Side-chain substitutions in a nanobody designed against a prophage antirepressor

The target was the prophage antirepressor of Rickettsia hoogstraalii, or possibly one domain of it.

Target sequence: MEQNKLVVFGSKKIRRIWHAEEWYFSVVDIVEALTDSPTPRQYWGKVKQREFIDLQLSPIWIQLKLEAADGKKYATDCANTESLFRIIQSIPSPKAEPFKRWLAKVAEPRGTPLKY

Starting nanobody, numbered sequentially along the chain: DVQLVESGGGSVQAGGSLRLSCAASGKNFPILIMGWFRQAPGKEREGVAAGSFIRGKTYYADSVKGRFTVSLDNAENTVYLQMNSLKPEDTALYYCAALTIEVDDNGEEDFNFYWGQGTQVTVSS

Structure prediction before any mutation:
């Protein structure tokens, strides 16, 4: 039942959750890791706004409940690997290529995570 | 939380027209953008049209330009989609979407995205 729900890129912790037979990652945590923004929720919000008006916003993230620093679970925008590659295109960062390589490693299902 | 209520879907012959509406209700958060997305069976959801409440501008997918018109009613937090010259390719489940802004306790702007339940549009040849 419990999977490792935290992974690390550089010095930044990124939350993830196993959903629909694949890993989904907190988009805001990735934005923080890529940009070092002091306001990553606002950064992500402005990305969504731009993508909405460009009508390039397919429903590539979903709301999943993730644990926050206060120990409570909140609905959080989460995306799988395929969707994250699309999202990163909208986030200019010199860390993008190292991040893509890291993501491929941590998102790889090790066969069947639901083995008995 | 914000609830989106769509109406106006239905069946029509090719060349016909439909008008969709979507009203937002719930918490008193400002709405920045409302728009329409659609999903045909076996396809990804795609953007159709959107309107900005702040800037008053409208945006359209190339496939619907000249046929569809989005309009906004700021007083009612409502978006409309007038769909003319409908084609069988327009057959899809049409979703209303809204982007809101909320200022948290620390003064940080939080952007929240909401989907409606969808309303079916079926265009027969």
């Amino acid at each position: 039942m419990e999977q490792n729900k935290l992974v690390v890129f550089g010095s930044k912790k990124i939350r993830r959750i196993w959903h629909a037979e694949e890993w989904y990652f907190s988009v805001v945590d990735i934005v923080e890791a890529l940009t070092d923004s002091p306001t990553p929720r606002q950064y992500w919000g402005k990305v969504k706004q731009r993508e909405f008006i460009d009508l390039q916003l397919s429903p590539i993230w979903i709301q999943l409940k993730l644990e926050a620093a206060d120990g409570k679970k909140y609905a959080t925008d989460c995306a799988n690997t395929e969707s994250l590659f699309r999202i990163i295109q909208s986030i200019p960062s010199p860390k993008a290529e190292p991040f893509k390589r890291w993501l491929a490693k941590v998102a790889e299902p090790r066969g069947t995570p639901l083995k008995y | 939380d914000v609830q989106l209520v769509e109406s106006g879907g239905g069946s029509v012959q090719a060349g016909g027209s439909l008008r969709l509406s979507c009203a937002a209700s719930g918490k008193n958060f400002p709405i920045l953008i409302m728009g329409w997305f659609r999903q045909a069976p076996g396809k990804e959801r795609e953007g159709v049209a959107a309107g900005s409440f702040i800037r008053g501008k409208t945006y359209y997918a190339d496939s619907v330009k000249g046929r569809f018109t989005v309009s906004l009613d700021n007083a009612e937090n409502t978006v409309y989609l007038q769909m003319n010259s409908l084609k069988p390719e327009d057959t899809a489940l049409y979703y209303c979407a809204a982007l809101t802004i909320e200022v948290d306790d620390n003064g940080e702007e939080d952007f929240n995205f909401y989907w409606g339940q969808g309303t079916q549009v079926t265009v027969s040849s």

All structures and binding outcomes described here were computed predictions, and none was measured.

The first design carried I31L/N106R and was favored by the calculation over the starting nanobody. Position 31, in CDR1, made no lasting contact with the target before or after. In CDR3, N106 had also been unengaged, whereas the longer arginine lay against target Y74, despite coming near the like charge of target R41. That packing may have helped, but the two substitutions were not tested apart. Both were carried forward.

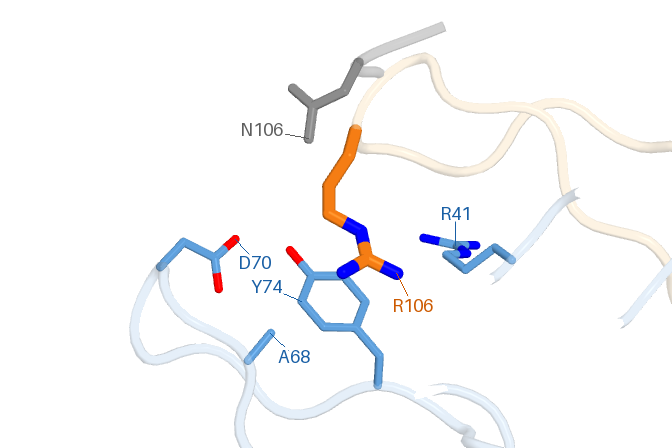
N106R beside target R41, A68, D70 and Y74, with the old side chain in gray, the new one in orange and target residues in blue. Only one of the repeated predictions is pictured each time, with dashes for its possible hydrogen bonds; a bond that most other predictions lack is treated as absent in the text.

L32N/R106E was expected to reduce affinity relative to the best design so far. Binder L32 had only grazed target Q49, and asparagine formed a hydrogen bond to it, while glutamate at 106 gave up the contact with target Y74. Although opposite in charge to target R41, it did not pair with it. Either substitution could have been responsible, and neither was kept.

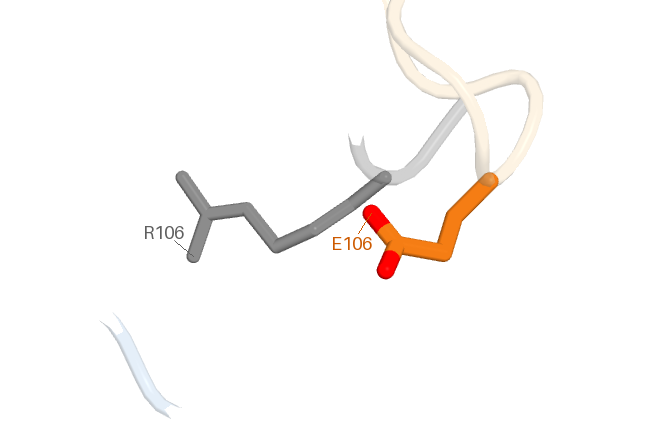
R106E, with no target residue near enough to be drawn.

The design with D104E/R106Y was expected to be a weaker binder and was set aside. D104 had formed a salt bridge with target R41, which glutamate, one methylene longer, only brushed. Tyrosine at 106 did not take over the packing on target Y74. Conserving a charge therefore did not conserve its interaction, although the cost could not be assigned to either position.

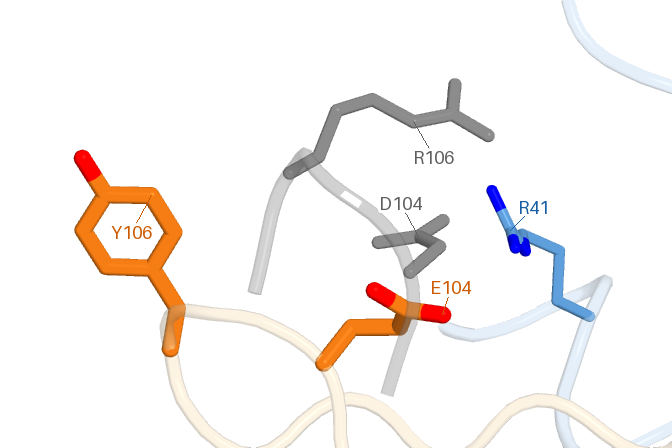
D104E and R106Y, shown with target R41.

T100V left the predicted affinity about the same. Neither threonine nor the similarly sized valine at this CDR3 position held a contact with the target, so exchanging a hydroxyl for a methyl group probably had little to act on. T100 was retained.

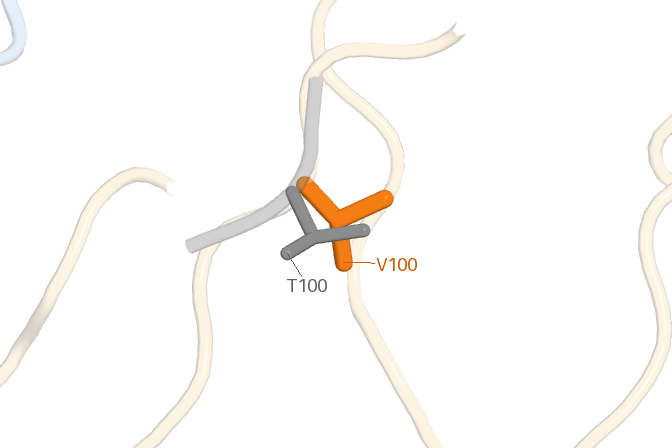
T100V, with no target residue within drawing distance.

D105W was neither favored nor disfavored by the calculation. The aspartate had rested against target Y74, and tryptophan spread across target A68, D70 and Y74, but binder R106 lost its own contact with Y74. The larger ring may simply have traded one interaction for another, and it was not adopted.

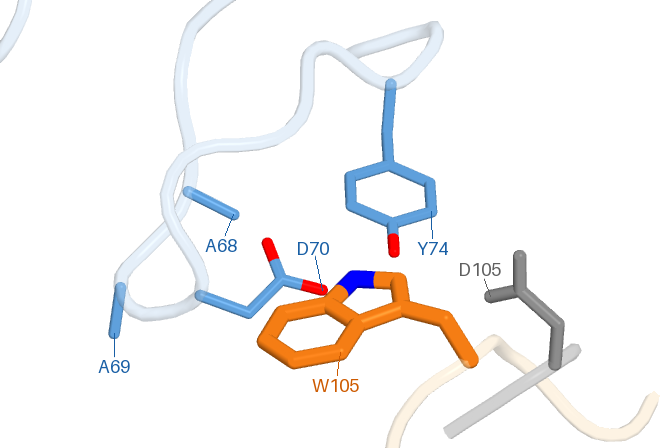
D105W beside target A68, A69, D70 and Y74.

The calculation disfavored L99M/D105L. Methionine at 99 touched the same target residues as leucine had, K48, Q49 and F52, whereas leucine at 105 no longer met target Y74. Binder R106 also left Y74, and binder E108 lost a salt bridge with target R41. New packing of binder R45 on target P59 and of E108 on target T39 apparently did not compensate. The cost may have come from this rearrangement of CDR3 contacts, and both substitutions were dropped.

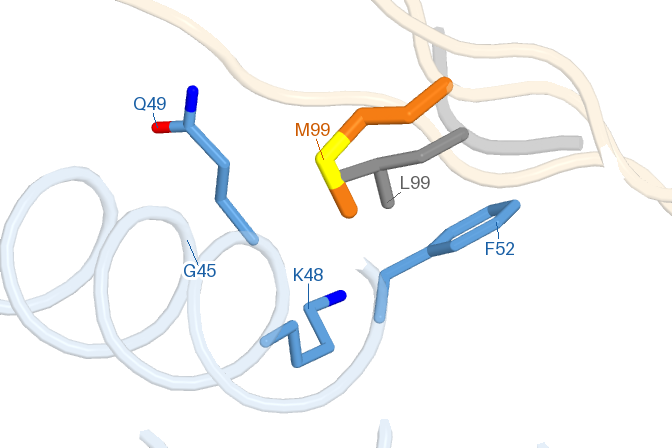
L99M among target G45, K48, Q49 and F52.

R106G was expected to reduce affinity. Removing the side chain removed its packing on target Y74, although binder E108 and E109 gained contacts with target R41 and Q42, respectively. The lost packing or the added flexibility of glycine might have mattered in this loop, and arginine stayed.

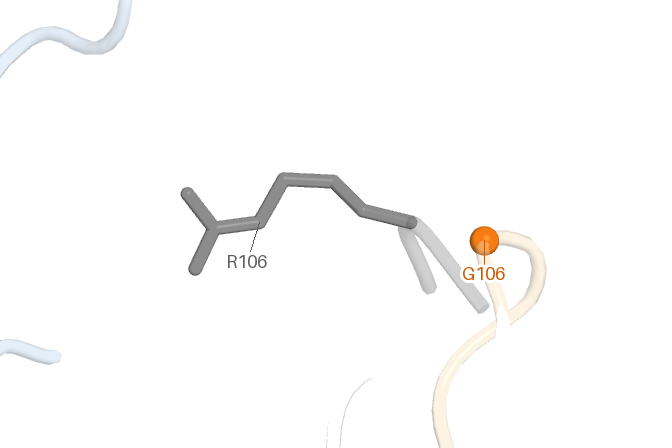
R106G, with no target residue close enough to appear.

F113D was expected to enhance affinity greatly. This CDR3 phenylalanine had lain against target F52, L57 and P59. Aspartate instead formed a salt bridge with target K48 and both hydrogen-bonded to and packed against target W61, though it sat near the like-charged target D77. Elsewhere, framework F37 gained contact with target L55, framework G47 formed a backbone-to-backbone hydrogen bond with the same residue, and binder E108 packed against target R41. The small acidic side chain probably satisfied polar groups that phenylalanine could not, while letting the framework settle closer. This became the best design so far.

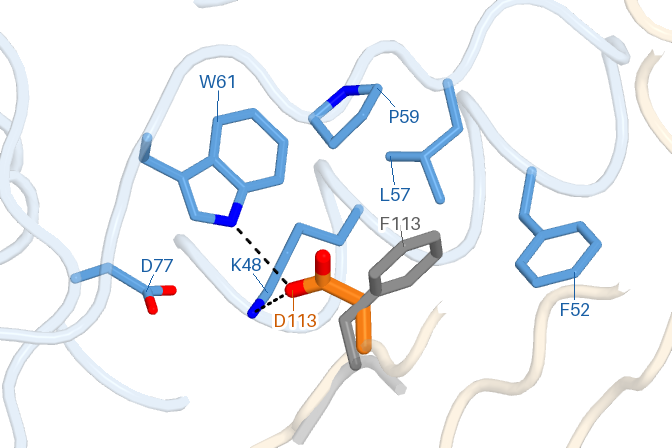
F113D among target K48, F52, L57, P59, W61 and D77.

On this background, R106V made no appreciable difference to the predicted affinity and was not kept. Valine lost the packing on target Y74 but also removed a positive charge from beside target R41, and the two effects may have offset each other. The Y74 contact thus appeared dispensable here.

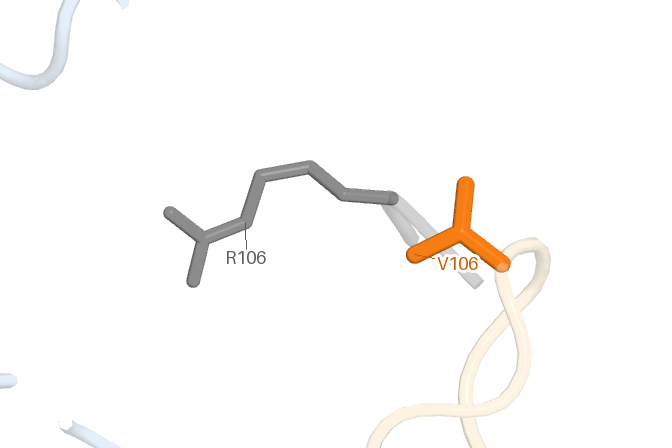
R106V, with no target residue in drawing range.

The design carrying P30K was expected to be a stronger binder. Neither proline nor lysine at this CDR1 position engaged the target consistently, so the contacts did not explain the gain. K30 joined L31, R106 and D113 in the best design so far.

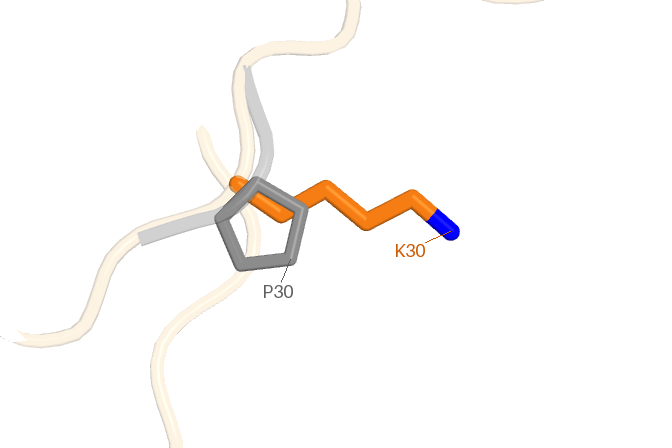
P30K, with no target residue near enough to be shown.

A50W was strongly disfavored by the calculation and was discarded. Both side chains at this CDR2 position touched target F52, but with tryptophan, binder F37, A97 and W115 lost their contacts with target L55, F52 and L57, respectively. Alanine probably left room for F52 to sit against the nanobody, whereas the bulky indole propped the surfaces apart.

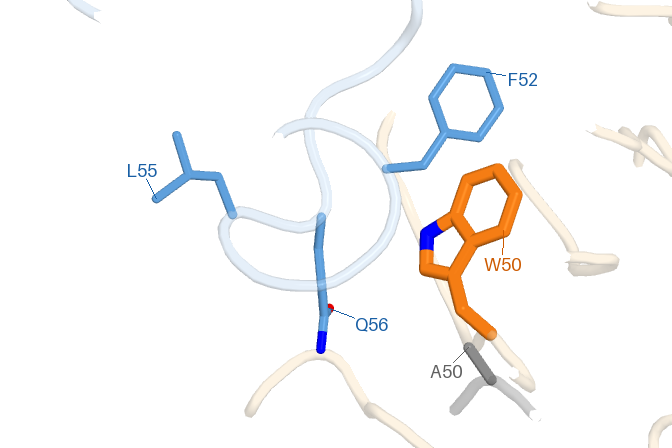
A50W beside target F52, L55 and Q56.

I33Y was expected to reduce affinity sharply. Isoleucine in CDR1 had packed against Q49, F52 and I53 on a target helix. With tyrosine the nanobody adopted a different pose, in which Y33 hydrogen-bonded to target D36 and lay against target P94. The larger, more polar side chain presumably did not fit the original site, and I33 was retained.

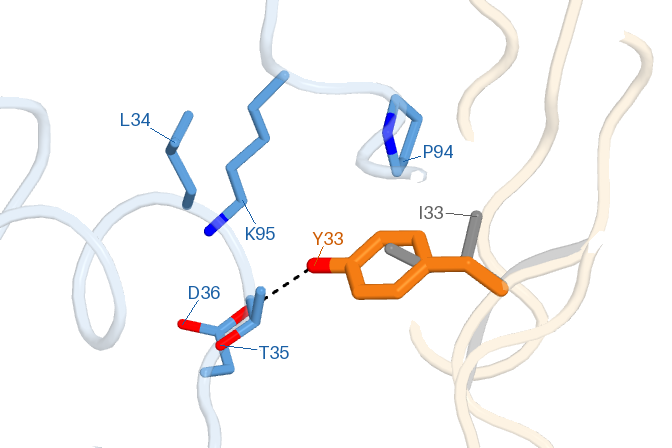
I33Y, shown with target L34, T35, D36, P94 and K95.

D104N/F111Y was expected to bind about as well as the best design so far and was not carried forward. Neutral asparagine lost the salt bridge to target R41. Tyrosine at 111 preserved the packing on target G45 and the backbone hydrogen bond to target K48, but not the contact with target K46. Meanwhile, binder R106 moved away from R41, touched target A68 and formed a salt bridge with target D70, which may have balanced the losses.

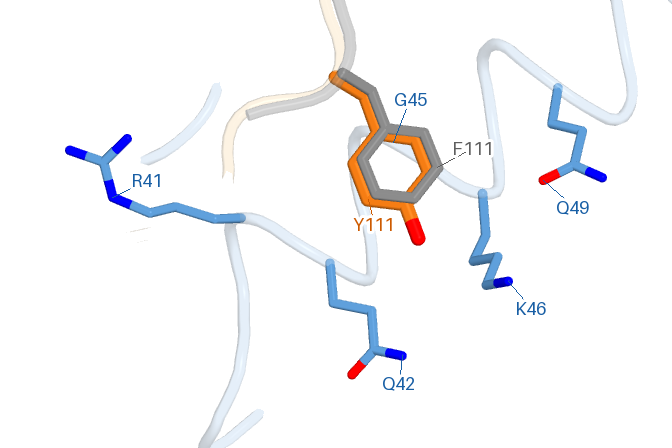
F111Y beside target R41, Q42, G45, K46 and Q49.

The calculation was essentially indifferent to D105M. In this background both aspartate and methionine only skimmed target Y74, suggesting that the position was too peripheral for its charge or hydrophobicity to count for much. D105 remained.

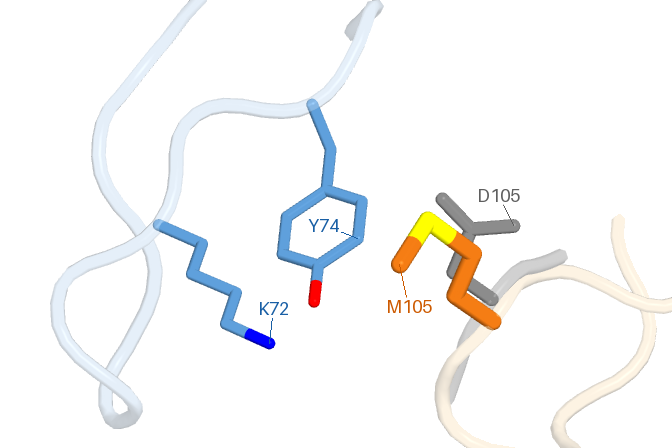
D105M near target K72 and Y74.

The design with R106Q was expected to be a much weaker binder and was rejected. Glutamine gave up the packing on target Y74 and hydrogen-bonded to target R41, while binder E108 lost its salbridge partner in that same arginine. Since valine had lost the Y74 contact without penalty, disturbance of the charge pairing around R41 was the more plausible cause.

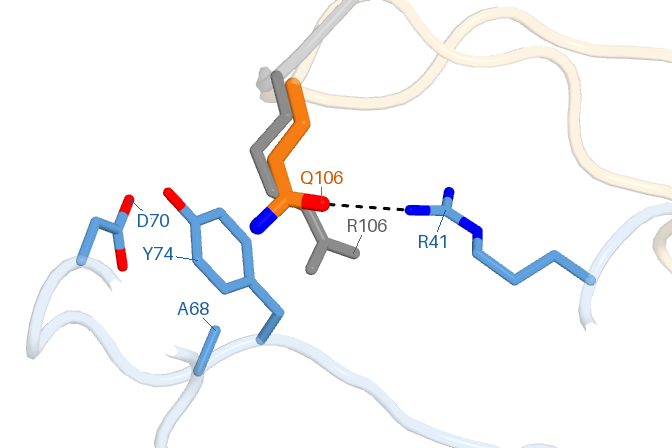
R106Q beside target R41, A68, D70 and Y74.

The best design overall carried P30K/I31L/N106R/F113D. It was strongly favored by the calculation over the starting nanobody, and its interface was predicted with confidence.

Final sequence: DVQLVESGGGSVQAGGSLRLSCAASGKNFKLLIMGWFRQAPGKEREGVAAGSFIRGKTYYADSVKGRFTVSLDNAENTVYLQMNSLKPEDTALYYCAALTIEVDDRGEEDFNDYWGQGTQVTVSS

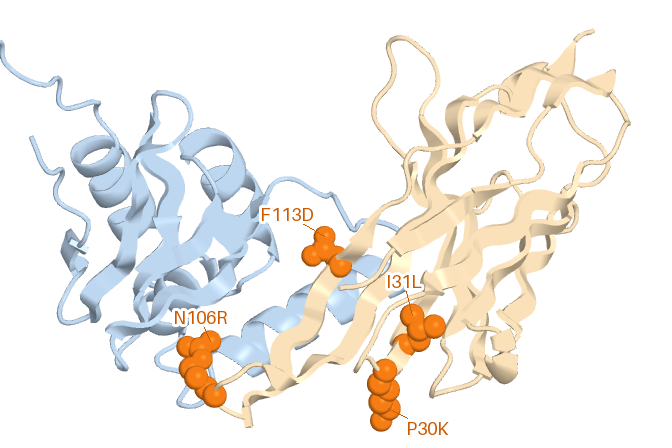
The whole final complex, with the target in pale blue, the binder in pale orange and the side chains of P30K/I31L/N106R/F113D as orange spheres.

Taken together, the predictions favored a binder that fitted closely around target F52 with I33, F37, A50, A97 and L99. Binder Y59 extended this surface to target I53, and framework F37, R45 and W115 covered the target loop bearing L55, L57 and P59. Position 50 was best left small and position 33 aliphatic, as the large aromatic tried at each was heavily disfavored. Beside this hydrophobic patch, the largest gain came from aspartate at 113, which paired with target K48 and W61, while an aromatic residue at 111 lay over target G45.

The predictions also favored keeping acidic CDR3 residues around target R41, which formed salt bridges with binder D104, E108 and D110. Both designs that lost the E108 bridge were disfavored, whereas the D104 bridge was lost once without net cost. At 106, arginine was retained and valine tolerated, while glycine and especially glutamine were to be avoided. Lysine was preferred to proline at 30 for reasons the contacts did not reveal, and single hydrophobic substitutions at 100 and 105 offered no predicted benefit.